Student: The target is the putative alkaline shock family protein YloU from Nonomuraea: MTLPAHGVLIPAQRIPAEQRGRTRIEDRVVSSIALQAANEVEQVREVLHRRSPAARVDGDLTTIRVDVALDYPAPVRTIASEIRNHVARRVLELTGLEVAQVDVRVTSLEVRS

The starting antibody Fv, numbered sequentially along each chain, is: VH: QVQLQESGPGLVKPSETLSLTCTVSGFVDDDDDFHWVRQAPGKGLEWLGVIELTGTTNYNTPFTSRLTISVDTSKNQFSLKLSSVTAADTAVYYCARQTFFGDWHWGQGTLVTVSS VL: EIVLTQSPDFQSVTPKEKVTITCRASQSIGMALHWYQQKPDQSPKLLIKHAKRLMSGIPSRFSGSGSGTDFTLTINSLEAEDAATYYCQQTFDYPITFGQGTKLEIK

The predicted pose of the binder on its target:
């Protein structure tokens, strides 16, 4: 099991992102496409959904964040690049939105049993 | 509106630990990321690392052995610790907030001088 | 690591003329390129995000263009207050990197 370097902390006046303003329908659609595209990359063992929608839409642009678990051993930087490129391509193909950024976080490397 | 303010000692001795705090006022989103960036006198901008409110960090490669970024939600503060400093670590240090929409908001910066 | 190379390093320009600054990325970064203005003893100020999105409060004489590897910041009709150092920044992949800067002076 891999843990973040530091624990999760919530500011005293902070509220969860899903309760601050409503998630827009286009954010949900783009998020679904992005998560499915990330899962299509061969060495991705699992696509995780730990926070707010994976995507936010700003006019004709979208920003995307995905968390993944990869197979161990893996060339993490190479696989992360493949995920970024594939997600960006699939989102553009299916929505027409240009992808401003795809942030890929590798949360764990899992050893084959 | 979110505002950021860096604070800490302006003078640090070589081989010691540089310790800075970024105090955040206002409400932040769970999706916000908080960065540390530095600028040596007369030089360009150098990214040090980032922390998410979940505690997840990413450090620039040259700093992975010396850098710790942390968050204290009870004080609305993010901290930077850089160990084993040398004169090369003399710089203005900025904290910055990055929103999910790609906005970057910067603190005013604080000069840290590493000198005997 | 994604290297951003700005051109030129330095430019001295007559007021009211057009200024063009370029930023070239060592790999495709899509639209994840941002432009900053920095005056002496000040924090960087975000001018343009995502290559072409002008930030609120920034004069319309500033514009950005490009995608992929080649990006341009344009100042149409330079004003005296535009004398500053300009940086590009990429947020496509960690580590986040900046261009080396372009210092812009008024003749």

Tutor: Every structure and every verdict on binding here comes from computation, not measurement.

Student: The first trial makes heavy D30→V and light A32→V. Heavy D30 forms a salt bridge with target R14, and light A32 rests against target Q101. Is the variant predicted to be a stronger binder?

Tutor: Yes, stronger in the model, and it becomes the incumbent. Heavy V30 only grazes target A12 and S52, while light V32 stays against target Q101. The pose moves: light R53 gains a salt bridge to target E98 but loses its hydrogen bond to the target D58 backbone, and light T91 loses one to target Q101. Valine may fill the space beside Q101 better than alanine, but neither substitution can be credited alone.

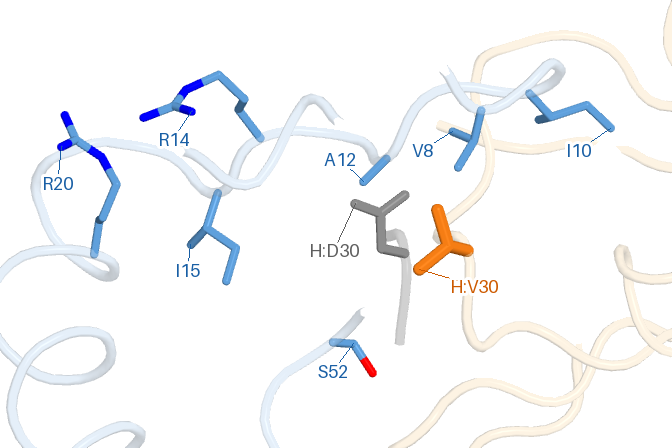
Heavy D30→V near target A12, R14 and S52, with the old side chain gray, the new one orange and target residues blue. The close-ups each come from a single predicted structure, whose polar contacts are dashed; some don't hold up in repeat predictions, and the text doesn't count them.

Student: Next come heavy F100→D and light R53→Y. Heavy F100 lies against target A55, R56, T63 and R65. Light R53 forms salt bridges with target D60 and E98 and touches L61. How does the pair alter recognition?

Tutor: Predicted recognition worsens sharply, and the antibody cannot be placed reliably. Losing a broad aromatic contact, a well-paired positive charge, or both could explain it.

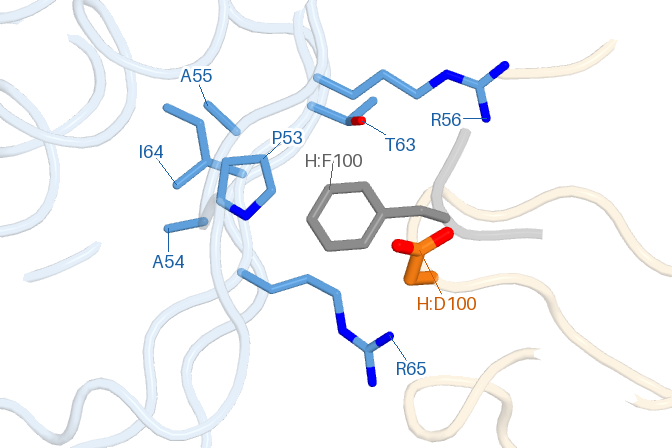
Heavy F100→D with target A55, R56, T63 and R65.

Student: Light R53→Q alone replaces that partner of target D60 and E98. Is it an improvement over the incumbent?

Tutor: No, it is a large predicted step backward, with no dependable pose. Glutamine can form hydrogen bonds, but it probably cannot replace a positive charge between two carboxylates.

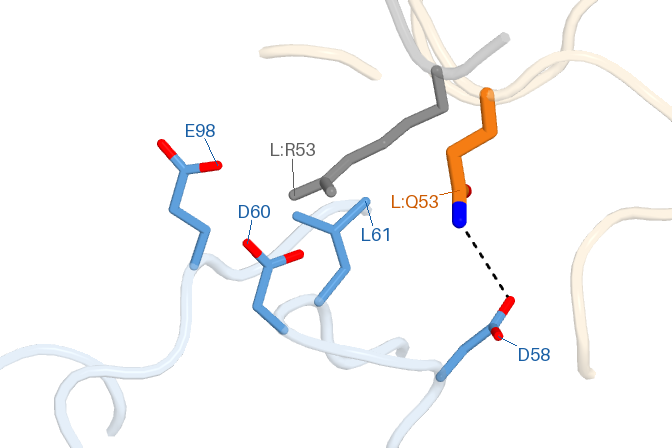
Light R53→Q with target D58, D60, L61 and E98.

Student: Is light R53→S, at the same acidic patch, likely to harm binding?

Tutor: Yes, it is predicted to be very harmful. The new contacts are uncertain, but serine lacks both the charge and the long stem that lies along target L61.

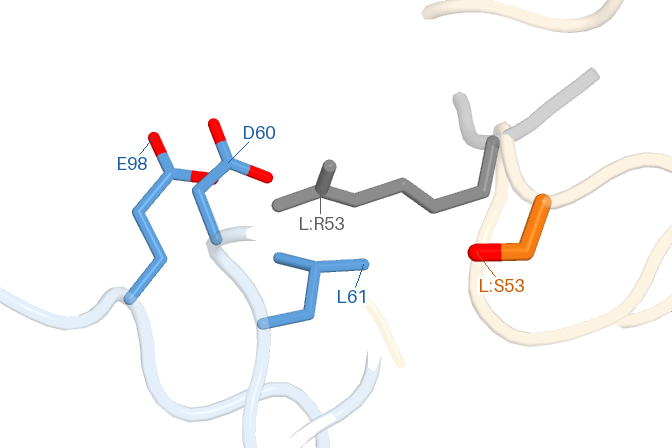
Light R53→S beside target D60, L61 and E98.

Student: Now take heavy D31→S with heavy F101→H. Heavy D31 forms salt bridges with target R50 and R56, a hydrogen bond to S52 and a backbone hydrogen bond with R65. Heavy F101 touches target R56, V57 and D58. Is binding increased, decreased or unchanged?

Tutor: Greatly decreased, by prediction, and no trustworthy arrangement emerges. Serine removes a charge facing two arginines, while histidine makes a nonpolar contact more polar. Either could be responsible.

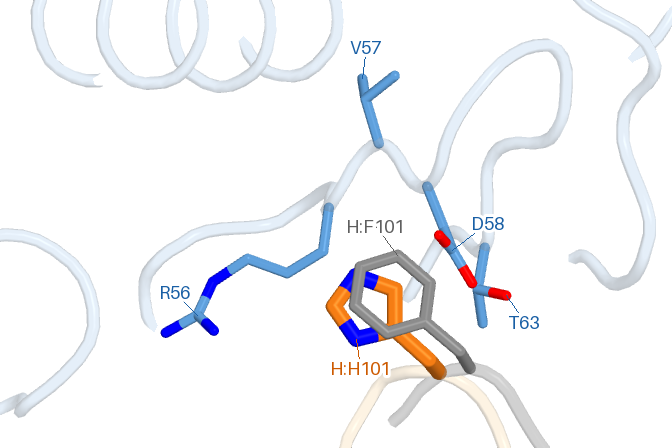
Heavy F101→H with target R56, V57 and D58.

Student: Light R53→N again changes the residue contacting target D60, L61 and E98. Does the antibody attach better than before?

Tutor: No, it is expected to attach far less well, and its placement is unresolved. Glutamine, serine and asparagine all fare badly as single substitutions, which suggests that polarity is not enough without arginine's charge and reach.

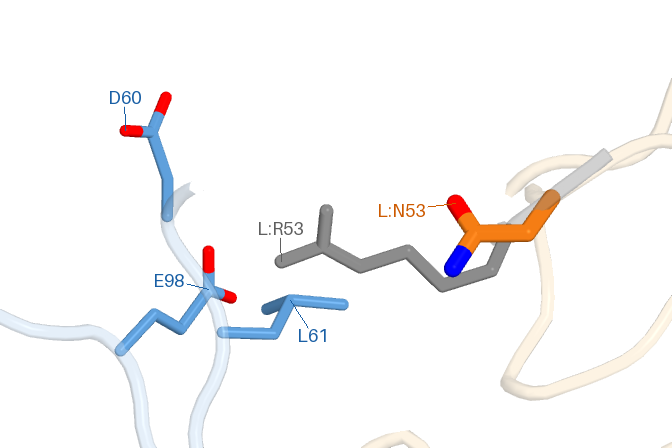
Light R53→N beside target D60, L61 and E98.

Student: The next trial pairs heavy D31→Y with light K49→L. The aspartate pairs with target R50 and R56, while the framework lysine has no stable target contact in the incumbent. Is this a stronger binder?

Tutor: No, it is computed to be much weaker, without a credible pose. A bulky, neutral ring probably suits those arginines poorly, although the lysine substitution may contribute.

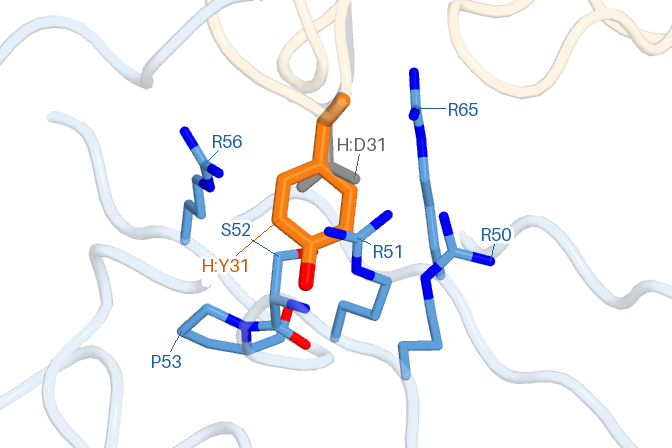
Heavy D31→Y, laid onto the incumbent's pose, near target R50, S52, R56 and R65.

Student: What about heavy F100→M with light M31→L? Heavy F100 covers target A55, R56, T63 and R65, while light M31 just brushes target E98. How does recognition change?

Tutor: It becomes far worse in the model, leaving no reliable contacts to inspect. Methionine is hydrophobic but lacks phenylalanine's flat, rigid face. That may matter, though the light substitution prevents a clean attribution.

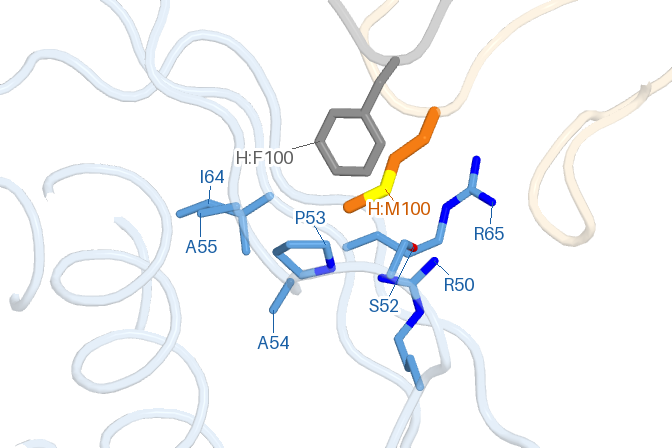
Heavy F100→M near target A54, A55, I64 and R65.

Student: Heavy D31→E alone keeps the negative charge facing target R50 and R56. Does it improve on the incumbent?

Tutor: No, predicted binding falls a long way, and the pose is uncertain. Glutamate is just one methylene longer, so this site seems to need the carboxylate exactly where aspartate puts it.

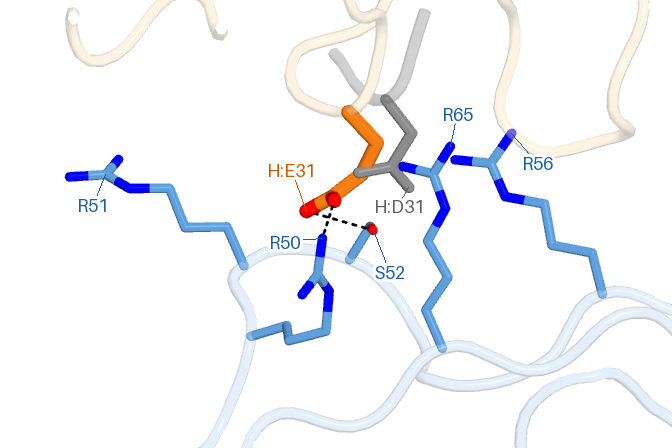
Heavy D31→E with target R50, S52, R56 and R65.

Student: Heavy V28→L changes a contact with target I10, and heavy F100→H changes the ring against target A55, R56, T63 and R65. Are they likely to be harmful together?

Tutor: Yes, severely so in the prediction, which settles on no clear complex. Histidine keeps a ring, but a smaller and more polar one, and leucine might crowd target I10. Their effects cannot be separated.

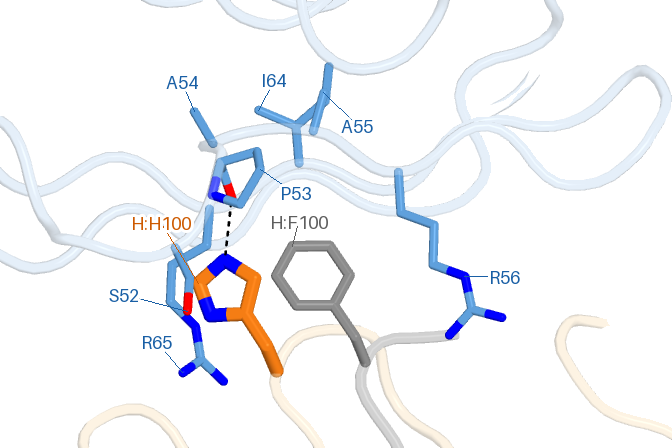
Heavy F100→H near target A55, R56 and R65.

Student: Next, heavy V30→D restores the starting residue, alongside light A51→V. Heavy V30 skims target A12 and S52, and light A51 has no lasting target contact. How would you classify the effect on binding?

Tutor: Predicted binding is increased. This becomes the incumbent, carrying light V32 and V51 with heavy D30 restored. Neither new residue holds a consistent target contact, the pose adjusts, and heavy D31 loses its hydrogen bond to target S52. The contacts do not explain the gain, though an indirect effect on loop shape is possible.

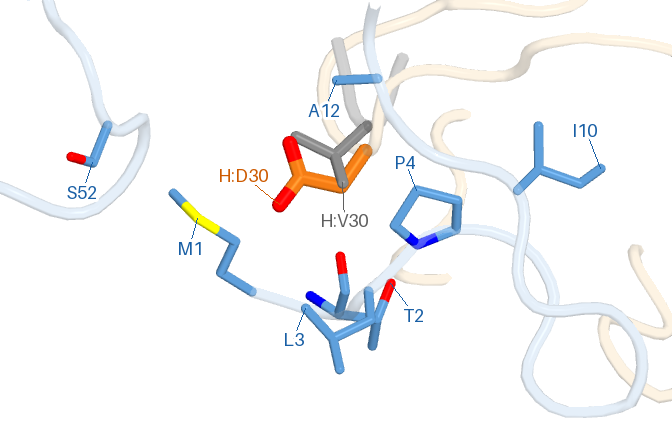
Heavy V30→D near target I10, A12 and S52.

Student: Light V32→A comes with light F92→Y. The valine touches target Q101, and the phenylalanine leans on target R84. Does the antibody attach better afterward?

Tutor: No, it is predicted to attach less well. Light Y92 keeps the contact with target R84 and adds a hydrogen bond to it. Light A32 still touches target Q101, and light T91 regains a hydrogen bond there as the pose changes. Extra hydrogen bonds evidently need not help. Losing valine's bulk would fit the first trial, but both trials involve a second substitution.

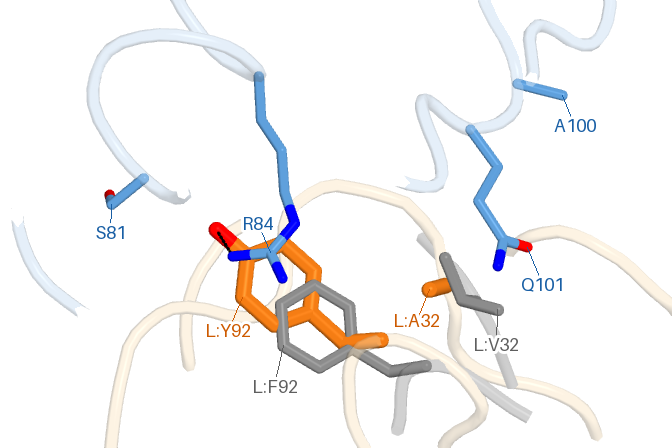
Light F92→Y and light V32→A with target R84 and Q101.

Student: Heavy D30→W and heavy L53→R replace residues with no persistent target contact in the incumbent. Is this variant a stronger binder?

Tutor: No, it is modelled as far weaker and has no well-defined placement. Lost contacts do not account for that. Tryptophan may be too bulky, or the added net positive charge may be unwelcome near the target's arginines.

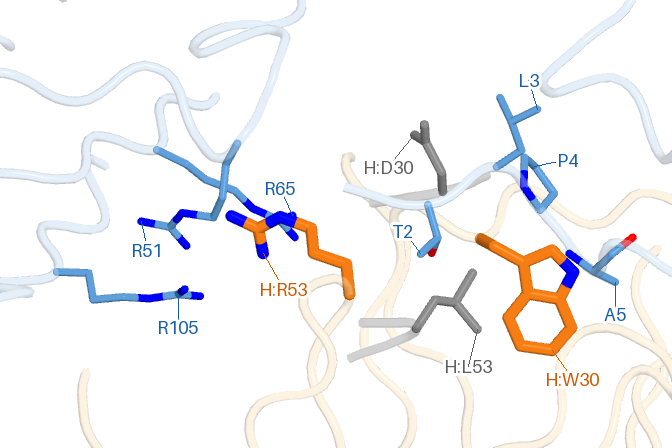
Heavy L53→R and heavy D30→W, laid onto the incumbent's pose, near target P4, R51, R65 and R105.

Student: Now heavy D31→E joins heavy F100→M. The aspartate has a salt bridge to target R56 and a backbone hydrogen bond with R65, and the ring still meets target A55, R56, T63 and R65. What happens to recognition?

Tutor: Computed recognition worsens greatly, and the contacts cannot be assigned. The glutamate was very damaging alone in the previous incumbent, so this says little about methionine.

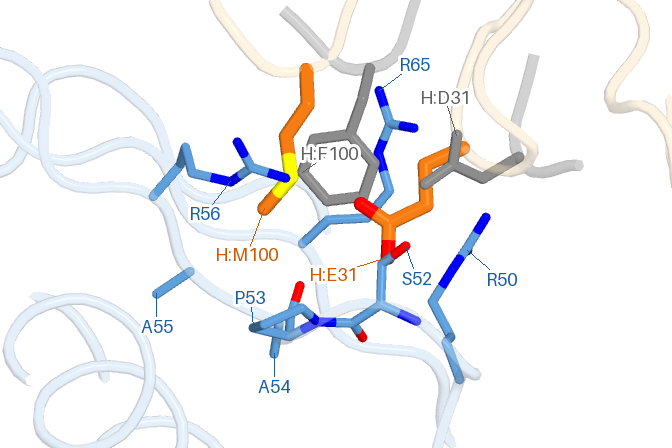
Heavy F100→M and heavy D31→E with target S52, A55, R56 and R65.

Student: Consider heavy F27→L with heavy D30→T. Heavy F27 sits against target I10 and P11, while heavy D30 has no regular partner. Is this an improvement over the incumbent?

Tutor: No, it is a large step backward in predicted binding. Heavy L27 keeps target I10 but loses P11, and heavy T30 finds no stable partner. In the altered pose, light D93 gains a salt bridge to target R77. Aromatic rings often stack well on proline, so that loss may matter, as may the removed negative charge.

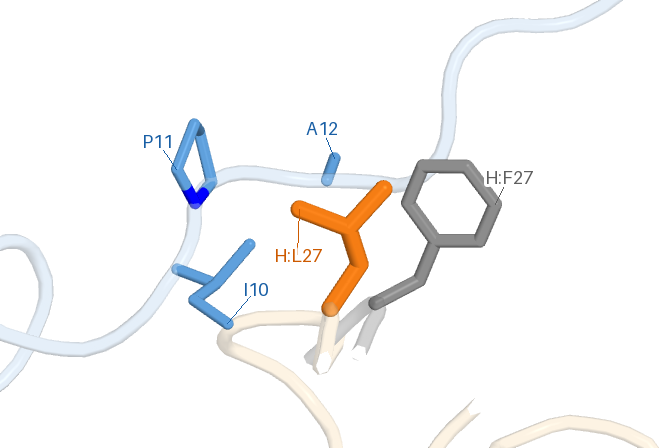
Heavy F27→L with target I10, P11 and A12.

Student: Heavy F100→Y and heavy F101→Q change neighbouring CDR-H3 rings. The first contacts target A55, R56, T63 and R65, and the second target R56, V57 and D58. Is harm likely?

Tutor: Yes, the predicted harm is large, with no convincing docked arrangement. Both substitutions add polar groups, which may be costly to bury without suitable hydrogen-bond partners.

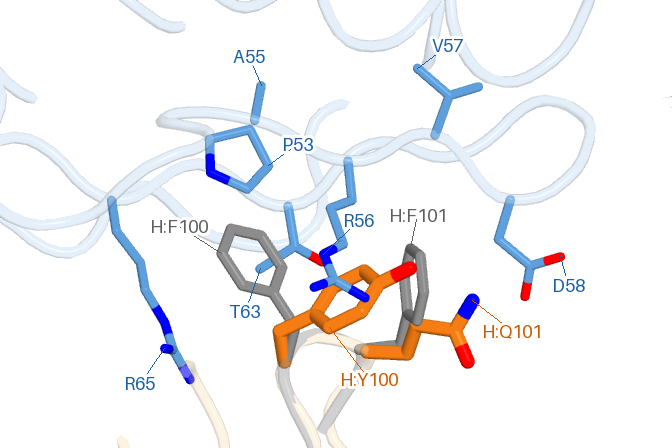
Heavy F100→Y and heavy F101→Q, laid onto the incumbent's pose, with target A55, R56, D58, T63 and R65.

Student: Heavy F101→L alone replaces the ring against target R56, V57 and D58. Is binding increased, decreased or unchanged?

Tutor: Greatly increased in the prediction, making this the incumbent. Heavy L101 keeps target R56 and D58 but gives up V57. As the antibody resettles, heavy D31 comes against target S52, and heavy F100 gains contact with target A54 and a backbone hydrogen bond to T63. A smaller side chain that remains hydrophobic may let its neighbours sit closer. The histidine and glutamine tried here are more polar, and each came with another substitution.

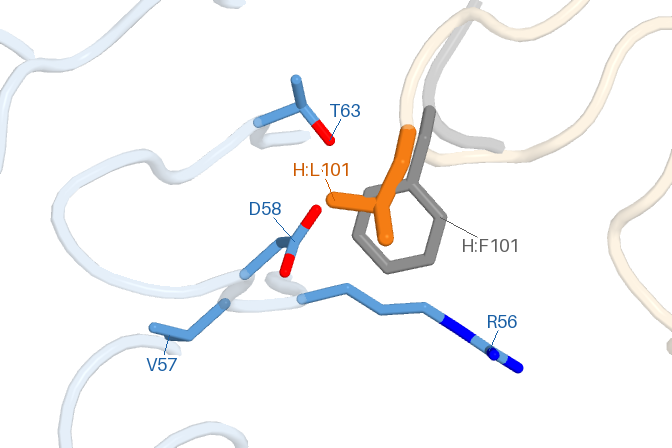
Heavy F101→L with target R56, V57, D58 and T63.

Student: Which design is best overall?

Tutor: This last incumbent, which carries heavy F101→L, light A32→V and light A51→V. It is predicted to bind far better than the start, and its interface is modelled with confidence. Its sequence is: VH: QVQLQESGPGLVKPSETLSLTCTVSGFVDDDDDFHWVRQAPGKGLEWLGVIELTGTTNYNTPFTSRLTISVDTSKNQFSLKLSSVTAADTAVYYCARQTFLGDWHWGQGTLVTVSS VL: EIVLTQSPDFQSVTPKEKVTITCRASQSIGMVLHWYQQKPDQSPKLLIKHVKRLMSGIPSRFSGSGSGTDFTLTINSLEAEDAATYYCQQTFDYPITFGQGTKLEIK

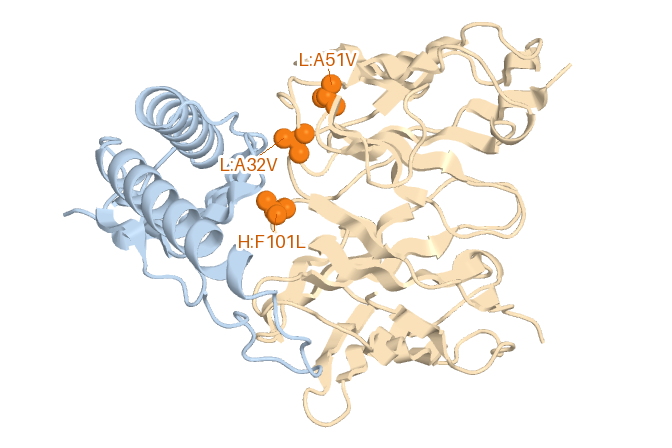
The whole final complex, with the target pale blue, the binder pale orange and side chains that differ from the start as orange spheres.

Student: What does this target want from a binder?

Tutor: The predictions favor precisely placed charges around a hydrophobic CDR-H3. The clearest cases are a short acidic side chain at heavy 31, facing target R56, and arginine at light 53, spanning target D60 and E98. In the final model, heavy D29, D33 and E52 also pair with target R56, R65 and R105, and light K52 and D93 with target E98 and R77, though none of these is varied.

For packing, they favor leucine at heavy 101, against target R56 and D58. Paired substitutions give less direct support to phenylalanine at heavy 100, between target A55 and R65, phenylalanine at heavy 27 on target P11, and light V32 and F92 against target Q101 and R84. Light V51 is carried along without an evident contact.

The predictions argue against neutralising light R53, lengthening or replacing heavy D31 and, more tentatively, making heavy 100 or 101 polar. Here an added hydrogen bond or salt bridge does not guarantee a predicted gain, and a smaller side chain can serve better than one that touches more of the target.